Fitting a minibinder to a pentapeptide repeat protein

Our target is a pentapeptide repeat-containing protein from Entotheonella factor, with this sequence: MANPEHVALIEQGAEVLTAWRRAHPDIRLDLEKADLKHLALAAIDLSGASLQEADLQNANLAGANLQKAGLRGVQLQGADLSRADLRGAHMVRVNLQAACLQEALLHRVHLHGAYLQAANLQAANLQHAYLQWAYLVDANLEGAQLQGAQLHWANLQKANLSGANLQASHLEGVVLGHTVFQDTNLKAAQGLDTCRHLSASSLDAGTISLSGFLPDHFLQGRP

Our starting binder is a helical miniprotein of 64 residues: MTEEQIRGFAKLMSDAEGLSEKNLKALEKFLFEQAKKMGGPDKVTPDDLRDLYNKFYDNYIKKQ

In silico complex, binder last:
Amino acid sequence: MANPEHVALIEQGAEVLTAWRRAHPDIRLDLEKADLKHLALAAIDLSGASLQEADLQNANLAGANLQKAGLRGVQLQGADLSRADLRGAHMVRVNLQAACLQEALLHRVHLHGAYLQAANLQAANLQHAYLQWAYLVDANLEGAQLQGAQLHWANLQKANLSGANLQASHLEGVVLGHTVFQDTNLKAAQGLDTCRHLSASSLDAGTISLSGFLPDHFLQGRP
Amino acid sequence: MTEEQIRGFAKLMSDAEGLSEKNLKALEKFLFEQAKKMGGPDKVTPDDLRDLYNKFYDNYIKKQ
Repeated sequence: MANPEHVALIEQGAEVLTAWRRAHPDIRLDLEKADLKHLALAAIDLSGASLQEADLQNANLAGANLQKAGLRGVQLQGADLSRADLRGAHMVRVNLQAACLQEALLHRVHLHGAYLQAANLQAANLQHAYLQWAYLVDANLEGAQLQGAQLHWANLQKANLSGANLQASHLEGVVLGHTVFQDTNLKAAQGLDTCRHLSASSLDAGTISLSGFLPDHFLQGRP
Repeated sequence: MTEEQIRGFAKLMSDAEGLSEKNLKALEKFLFEQAKKMGGPDKVTPDDLRDLYNKFYDNYIKKQ
């Protein structure tokens, strides 16, 4: 259970918490299972906090510092995490359905099995992120940096990958259907010949030009 | 899914959650028992594995 004193600080907002953390630099915030729904927490410093299983649905966390936070099983549906710094955070089983992660820093983040349906990941930095088994149906990945990302068995049906960089990513067993590949860089992406096509996806000339060799199975992309 | 894919899934999720080797073995046992009930590994979809993992976590790991 969360420390009630820490929850009270969070409820007073980012400025109060920032001042408190400066005065108490060695105290780790304990917000486990806290109810933080709908709070206005833009730019808040929650770095290193224990937030396991907390409820942050529809919270405003734009620009928040969540580096090294424990976020396992956190409810973040509908939250605004635009430009948040999530580097080093532990996000296994996190629920980010319909969350905004536009321009978020997610380099090497552990998102195994994450729920990302309809999430906005536009221009997010997901280089080398662990996205195995992630559910990315209807996600907006326009312009996202996914170089080296591990997407083994992720579900990308209806995802928008326009302008995304998937160079050297791992796509073994990825589920596709109505997926948009427009100006998408798939150069050296692995496992494209093993993708499962549940329906046709769009694949444009720009993607072919950027990607070099693409397997015939992927180019044909039929169920 | 194949048996190798199910073991790979279990290992991946175990590493991500920091499960002990005892708990990894329990997870594998649970997944293969459920696969058998479903008619074999080839009847298990990736979404099924995710759902089964969440059941295992909630009913076994959280109750330790």

The site we will look at lies in the target's loops. It offers aromatic side chains in Y115, W133, Y135 and W153, histidines in H112 and H152, and charges in K33, E53, R72 and R93. Among these sit V92, G113, A114, Q132, A134 and N155. Every structure and every effect on binding here comes from computed models of the complex, with nothing measured. We compare each mutant with the current lead, which at first is the starting binder, a design the model cannot place on the target with confidence.

We begin with M1->F, at the binder's N-terminus, together with L49->E, in helix 3. Without a reliable pose, neither original residue has contacts we can name. The double change seems to hurt predicted binding. The mutant has no dependable placement either, so there are no contacts to explain the result, and we keep the starting binder.

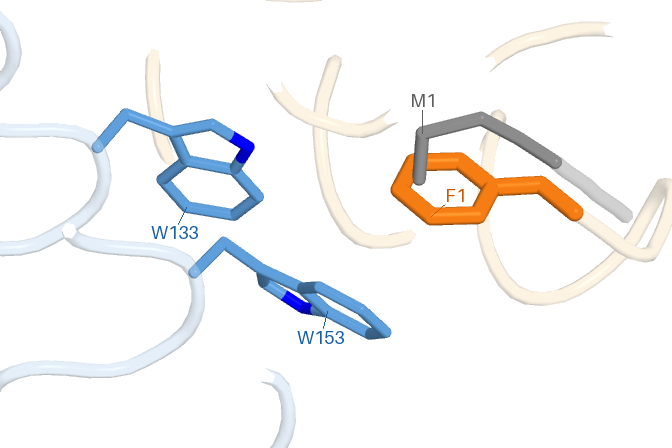
The M1->F mutation near target W133 and W153, with the old side chain in gray, the new one in orange and target residues in blue. Here and below, any dashes link polar atoms that lie close in one sampled model; the text goes by what most predictions agree on, which may be fewer bonds.

Now take E17->D, in helix 1, where the glutamate likewise has no known partner. With this mutation, the binder is predicted to hold the target far more strongly. A confident pose appears, in which D17 lies against target R93 and forms a salt bridge with it. Aspartate keeps the negative charge but is one methylene shorter, so the inference is that a carboxylate held closer to the helix suits this arginine. This mutant becomes the current lead.

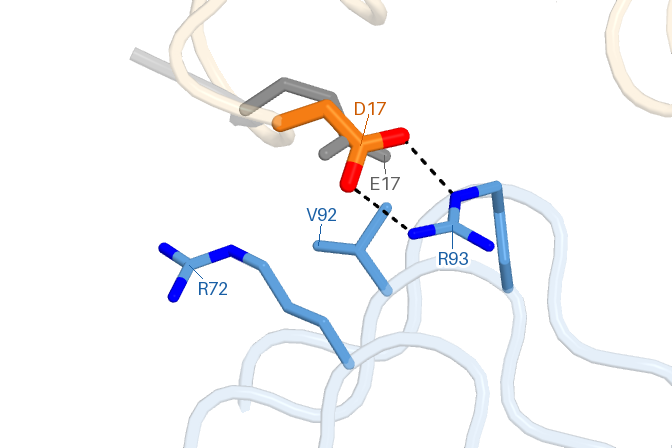
The E17->D mutation beside target R72, V92 and R93.

Next come M13->F and L49->K together. Binder M13, in helix 1, rests against target H112, and binder L49 against target W133. Per the model, the pair probably impairs recognition of the target severely. The confident pose is gone. A rigid ring may not fit where flexible methionine did, and a charged lysine may be a poor neighbor for the tryptophan, but we cannot divide the blame. We keep neither.

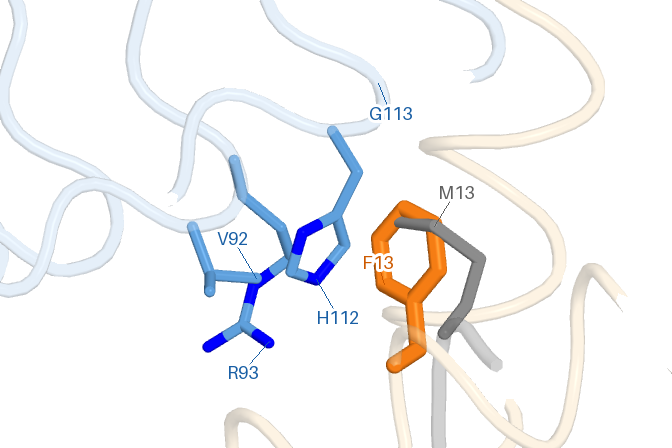
The M13->F mutation among target V92, R93, H112 and G113.

In helix 3, Y57->F removes the hydroxyl from a tyrosine that both leans on target R93 and hydrogen-bonds to it. Looking at the prediction, we find that it hardly moves binding. F57 loses the hydrogen bond but still lies against the arginine, which suggests that the hydroxyl adds little. The current lead keeps its tyrosine.

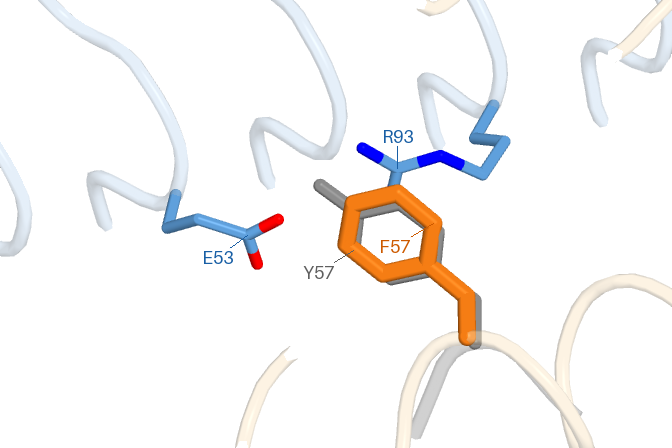
The Y57->F mutation with target E53 and R93.

D47->E lengthens an acidic side chain in helix 3. The aspartate contacts target Y135 and N155, and hydrogen-bonds to the latter. Predicted binding by this mutant trails that of the current lead. The glutamate only grazes target N155 and R196, and binder D51 also loses its hydrogen bond to target Y115. The extra methylene probably carries the carboxylate past its partner and unsettles the neighboring contacts, so D47 stays.

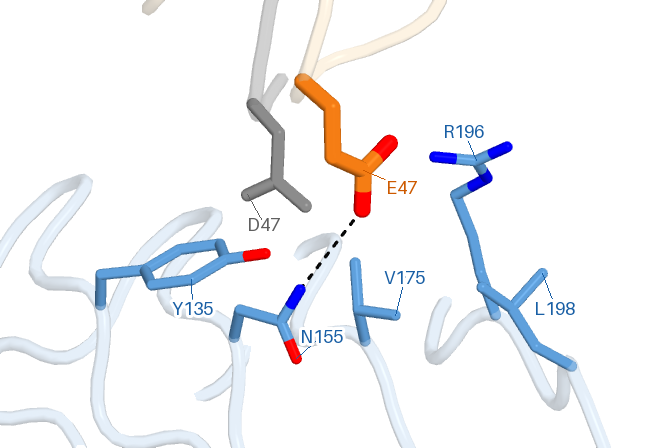
The D47->E mutation near target Y135, N155 and R196.

We return to the tyrosine that lies against target R93 and hydrogen-bonds to it, this time with Y57->L. Computed binding after this mutation is weaker. Leucine still touches R93, but contacts fall away elsewhere: the backbone hydrogen bond from binder A16 to target R72, and the packing of binder D47 with target Y135 and of binder R50 with target G113. Since phenylalanine is tolerated and leucine costs something, the aromatic ring is probably what counts, offering a flat face to the arginine. Y57 stays.

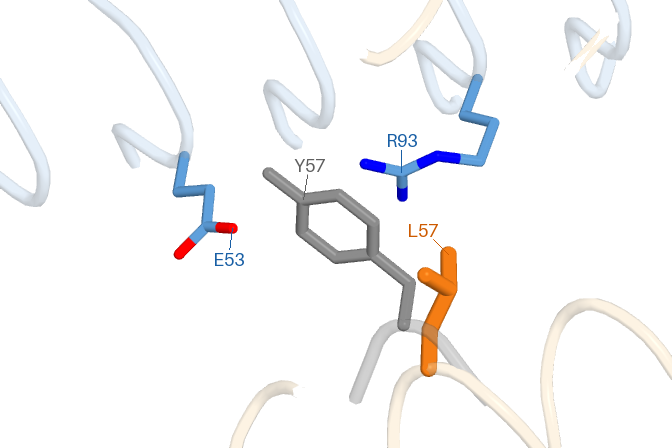
The Y57->L mutation with target E53 and R93.

A16->W puts the largest side chain into helix 1, where the alanine nestles against target V92 and H112 and its backbone hydrogen-bonds to target R72. The change seems to hurt predicted binding badly. The model can no longer settle on a pose. The helix probably comes so close to the target here that there is no room for an indole ring, and we keep alanine.

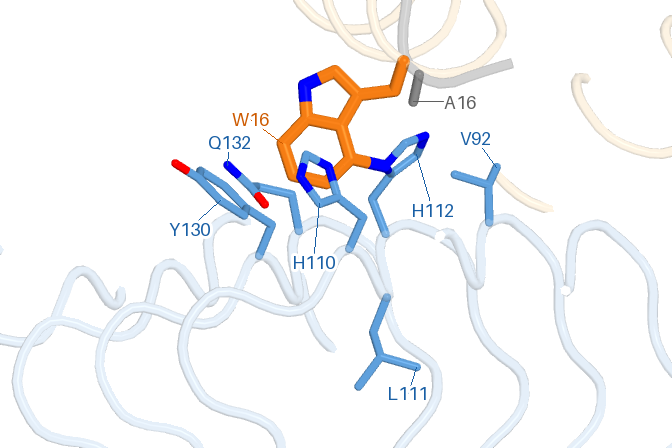
The A16->W mutation among target V92, H110, H112, Y130 and Q132.

Earlier in the same helix, F9->W enlarges an aromatic residue that rests on target W133. If we make this mutation, the binder is expected to bind much less strongly. Again no reliable pose emerges. Being aromatic is evidently not enough, and the likely reason is that the larger ring system does not fit the space beside W133. F9 stays.

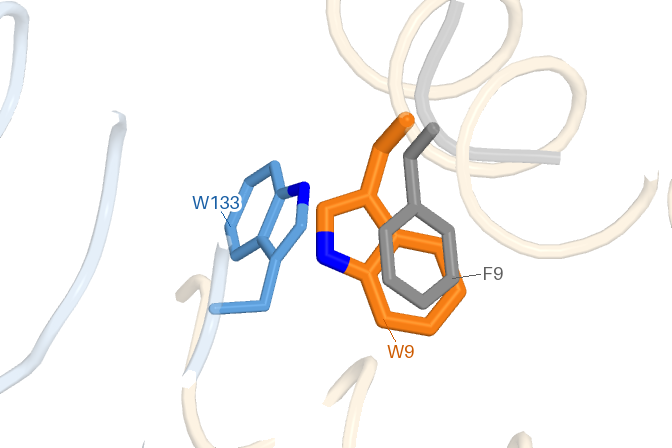
The F9->W mutation next to target W133.

L49->F changes another residue in contact with target W133, this time from helix 3 and with no accompanying mutation. Per the model, it probably impairs recognition a great deal. The binder loses its defined placement, even though the side chain remains hydrophobic. The fit against W133 seems to depend on leucine's size and shape, a reading consistent with the earlier glutamate and lysine mutants, though each of those carries a second change. We keep L49.

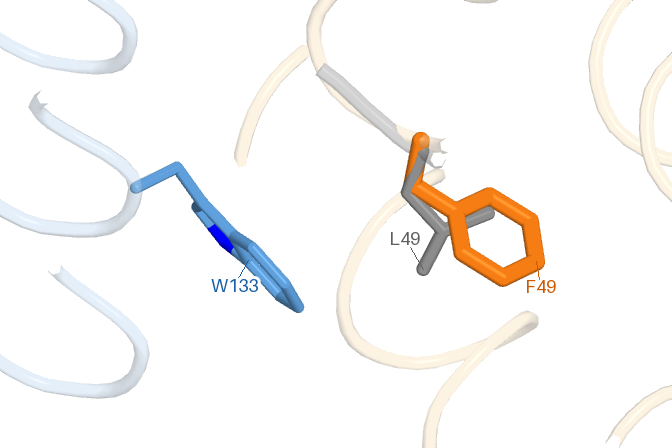
The L49->F mutation next to target W133.

Toward the end of helix 3, we combine D58->Q and K62->R. Binder D58 has no lasting contact with the target, while binder K62 forms a salt bridge with target E53. The prediction is worth a look, because it shows improved binding. Q58 still has no regular partner, and R62 retains the salt bridge while coming close to the like charge of target K33. These contacts do not explain the gain, and we cannot credit either mutation alone. Both go into the current lead.

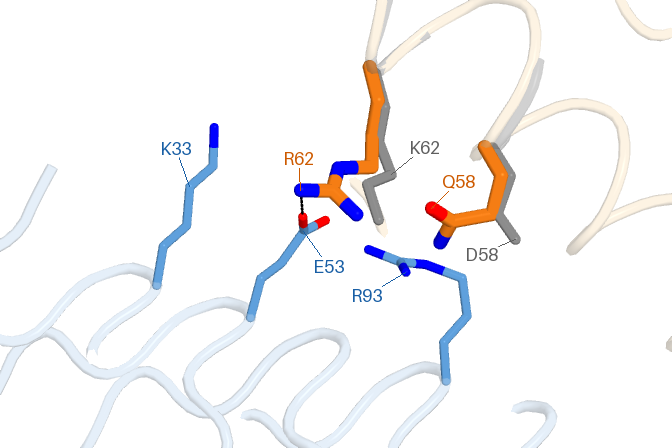
The K62->R and D58->Q mutations with target K33, E53 and R93.

On that background we try D51->N with Q58->Y, both in helix 3. Binder D51 hydrogen-bonds to target Y115, and Q58 makes no consistent contact. Modelled binding by this mutant falls short of the current lead's. Yet N51 preserves the bond to Y115, and Y58 adds one to target R93. Losing the negative charge at 51 might matter, as might the added bulk at 58, but the contacts leave the drop unexplained. Neither mutation is carried forward.

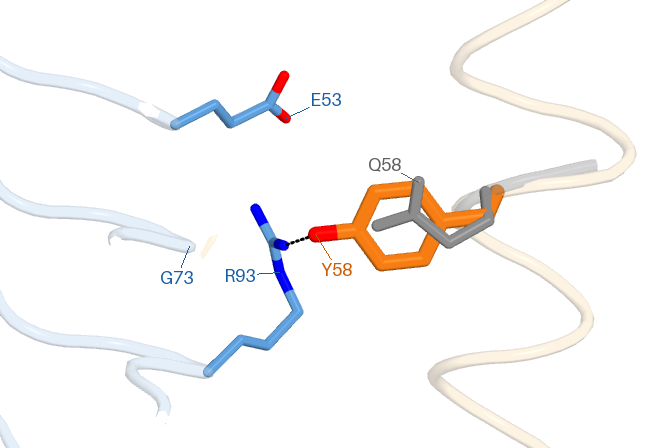
The Q58->Y mutation near target E53, G73 and R93.

Back in helix 1, L12->E puts a charge in place of a leucine that sits against target H112 and Q132. Binding after this mutation is predicted to be stronger. Glutamate keeps that packing and adds hydrogen bonds to target Q132, W133 and H152. This patch is rich in hydrogen-bond donors, and a carboxylate can probably satisfy groups that leucine only covers. E12 joins the current lead.

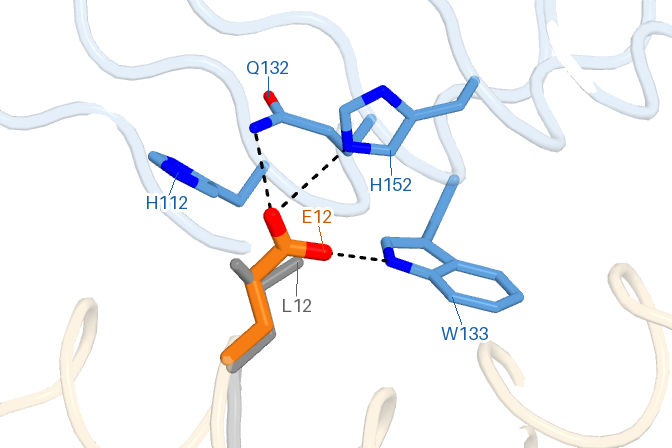
The L12->E mutation among target H112, Q132, W133 and H152.

Y53->R replaces the binder's other helix 3 tyrosine that leans on target R93. The change seems, in the model, to hurt a great deal. The new arginine still contacts R93, so simply touching it is not sufficient. We have traded an aromatic face, which suits a guanidinium group, for a positive charge that should repel it, and that is the likely cost. Y53 stays.

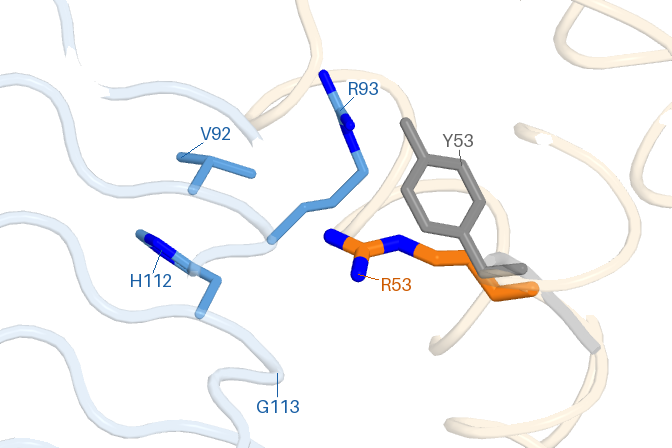
The Y53->R mutation near target V92, R93, H112 and G113.

Now consider E12->W. The binder's glutamate lies against target H112 and Q132, with hydrogen bonds to Q132, W133 and H152. Changed this way, the binder is predicted to bind far less strongly. Tryptophan touches Q132, W133 and H152 but makes none of those hydrogen bonds. In addition, binder M1 and P46 lose contact with target W133, and binder Q5 with target W153. The ring probably both gives up the polar network and pushes its neighbors away, which would explain a loss this large when leucine was workable. We keep E12.

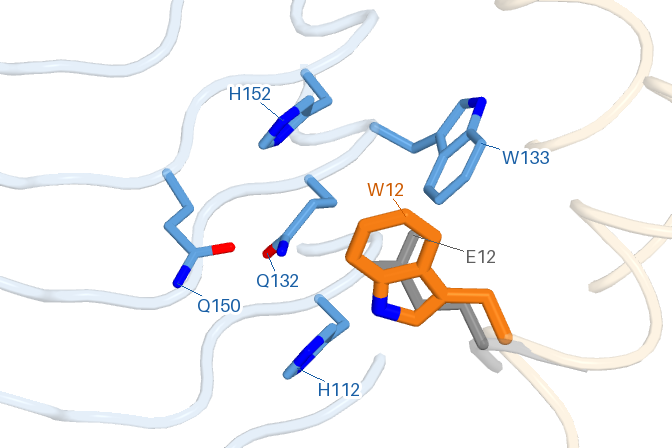
The E12->W mutation among target H112, Q132, W133 and H152.

R50->W and Y53->Q come together in helix 3. Binder R50 reaches across target G113, Y115 and Y135 and hydrogen-bonds to the backbone of W133, while binder Y53 rests on target R93. Per the model, this pair probably weakens recognition sharply. The pose shifts, with W50 now against target H112, G113 and W133, and Q53 hydrogen-bonded to R93. Binder E12 and N54 gain hydrogen bonds to target H112 and R93 respectively, but binder M1 leaves target W133 and W153, and binder Q5 leaves W153. The new bonds apparently cannot make up for the original fit. Either mutation could be responsible, and we keep neither.

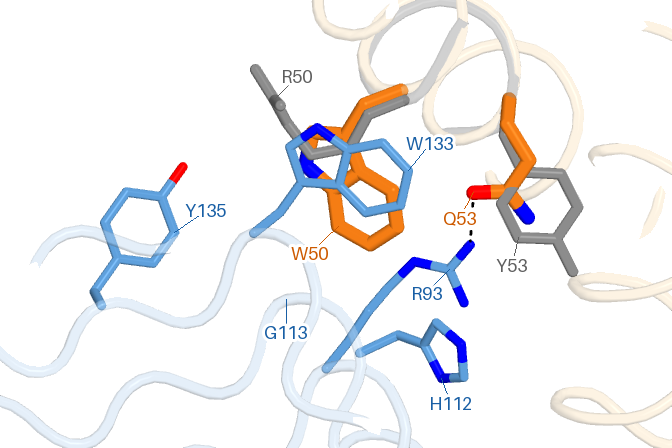
The R50->W and Y53->Q mutations, with the old binder laid onto the new pose, near target R93, H112, G113, W133 and Y135.

The best design overall therefore carries L12->E, E17->D, D58->Q and K62->R. It has a confident modelled interface and is predicted to bind far better than the starting binder. Its sequence is: MTEEQIRGFAKEMSDADGLSEKNLKALEKFLFEQAKKMGGPDKVTPDDLRDLYNKFYQNYIRKQ

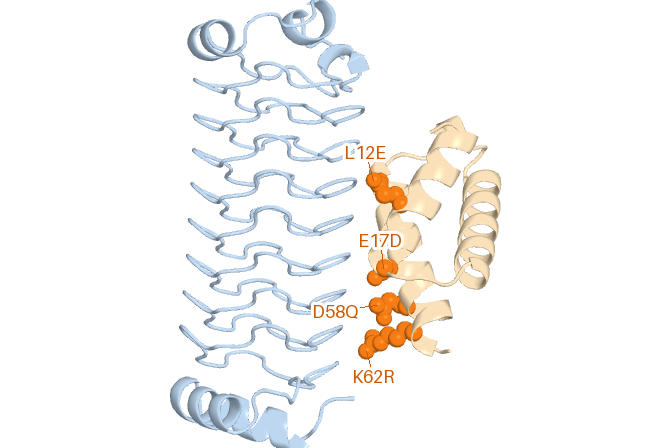
The whole final complex, with the target in pale blue, the binder in pale orange and the side chains that differ from the start as orange spheres.

So what does this target want from a binder? The predictions favor an interface built from helices 1 and 3, with acids of the proper reach. That means a short aspartate at binder position 17, which in the final model forms salt bridges with target R72 and R93, a glutamate at 12 for target Q132, W133 and H152, and an aspartate at 47 for target N155. Target R93 also favors aromatic neighbors at binder positions 53 and 57, with the hydroxyl at 57 dispensable. Around target W133 and W153, the models favor keeping binder F9 and L49, alongside the contacts from M1, Q5 and P46, and beside target V92 and H112 they favor the small A16. Binder M13, R50, D51 and R62 complete the interface, though none is tested alone.

The predictions argue against extra bulk at binder positions 9, 12, 16 and 49, longer acids at 17 and 47, leucine at 57, and a positive charge at 53 facing target R93. On this surface, they favor a side chain whose size and charge match its neighbors over one that merely adds a contact.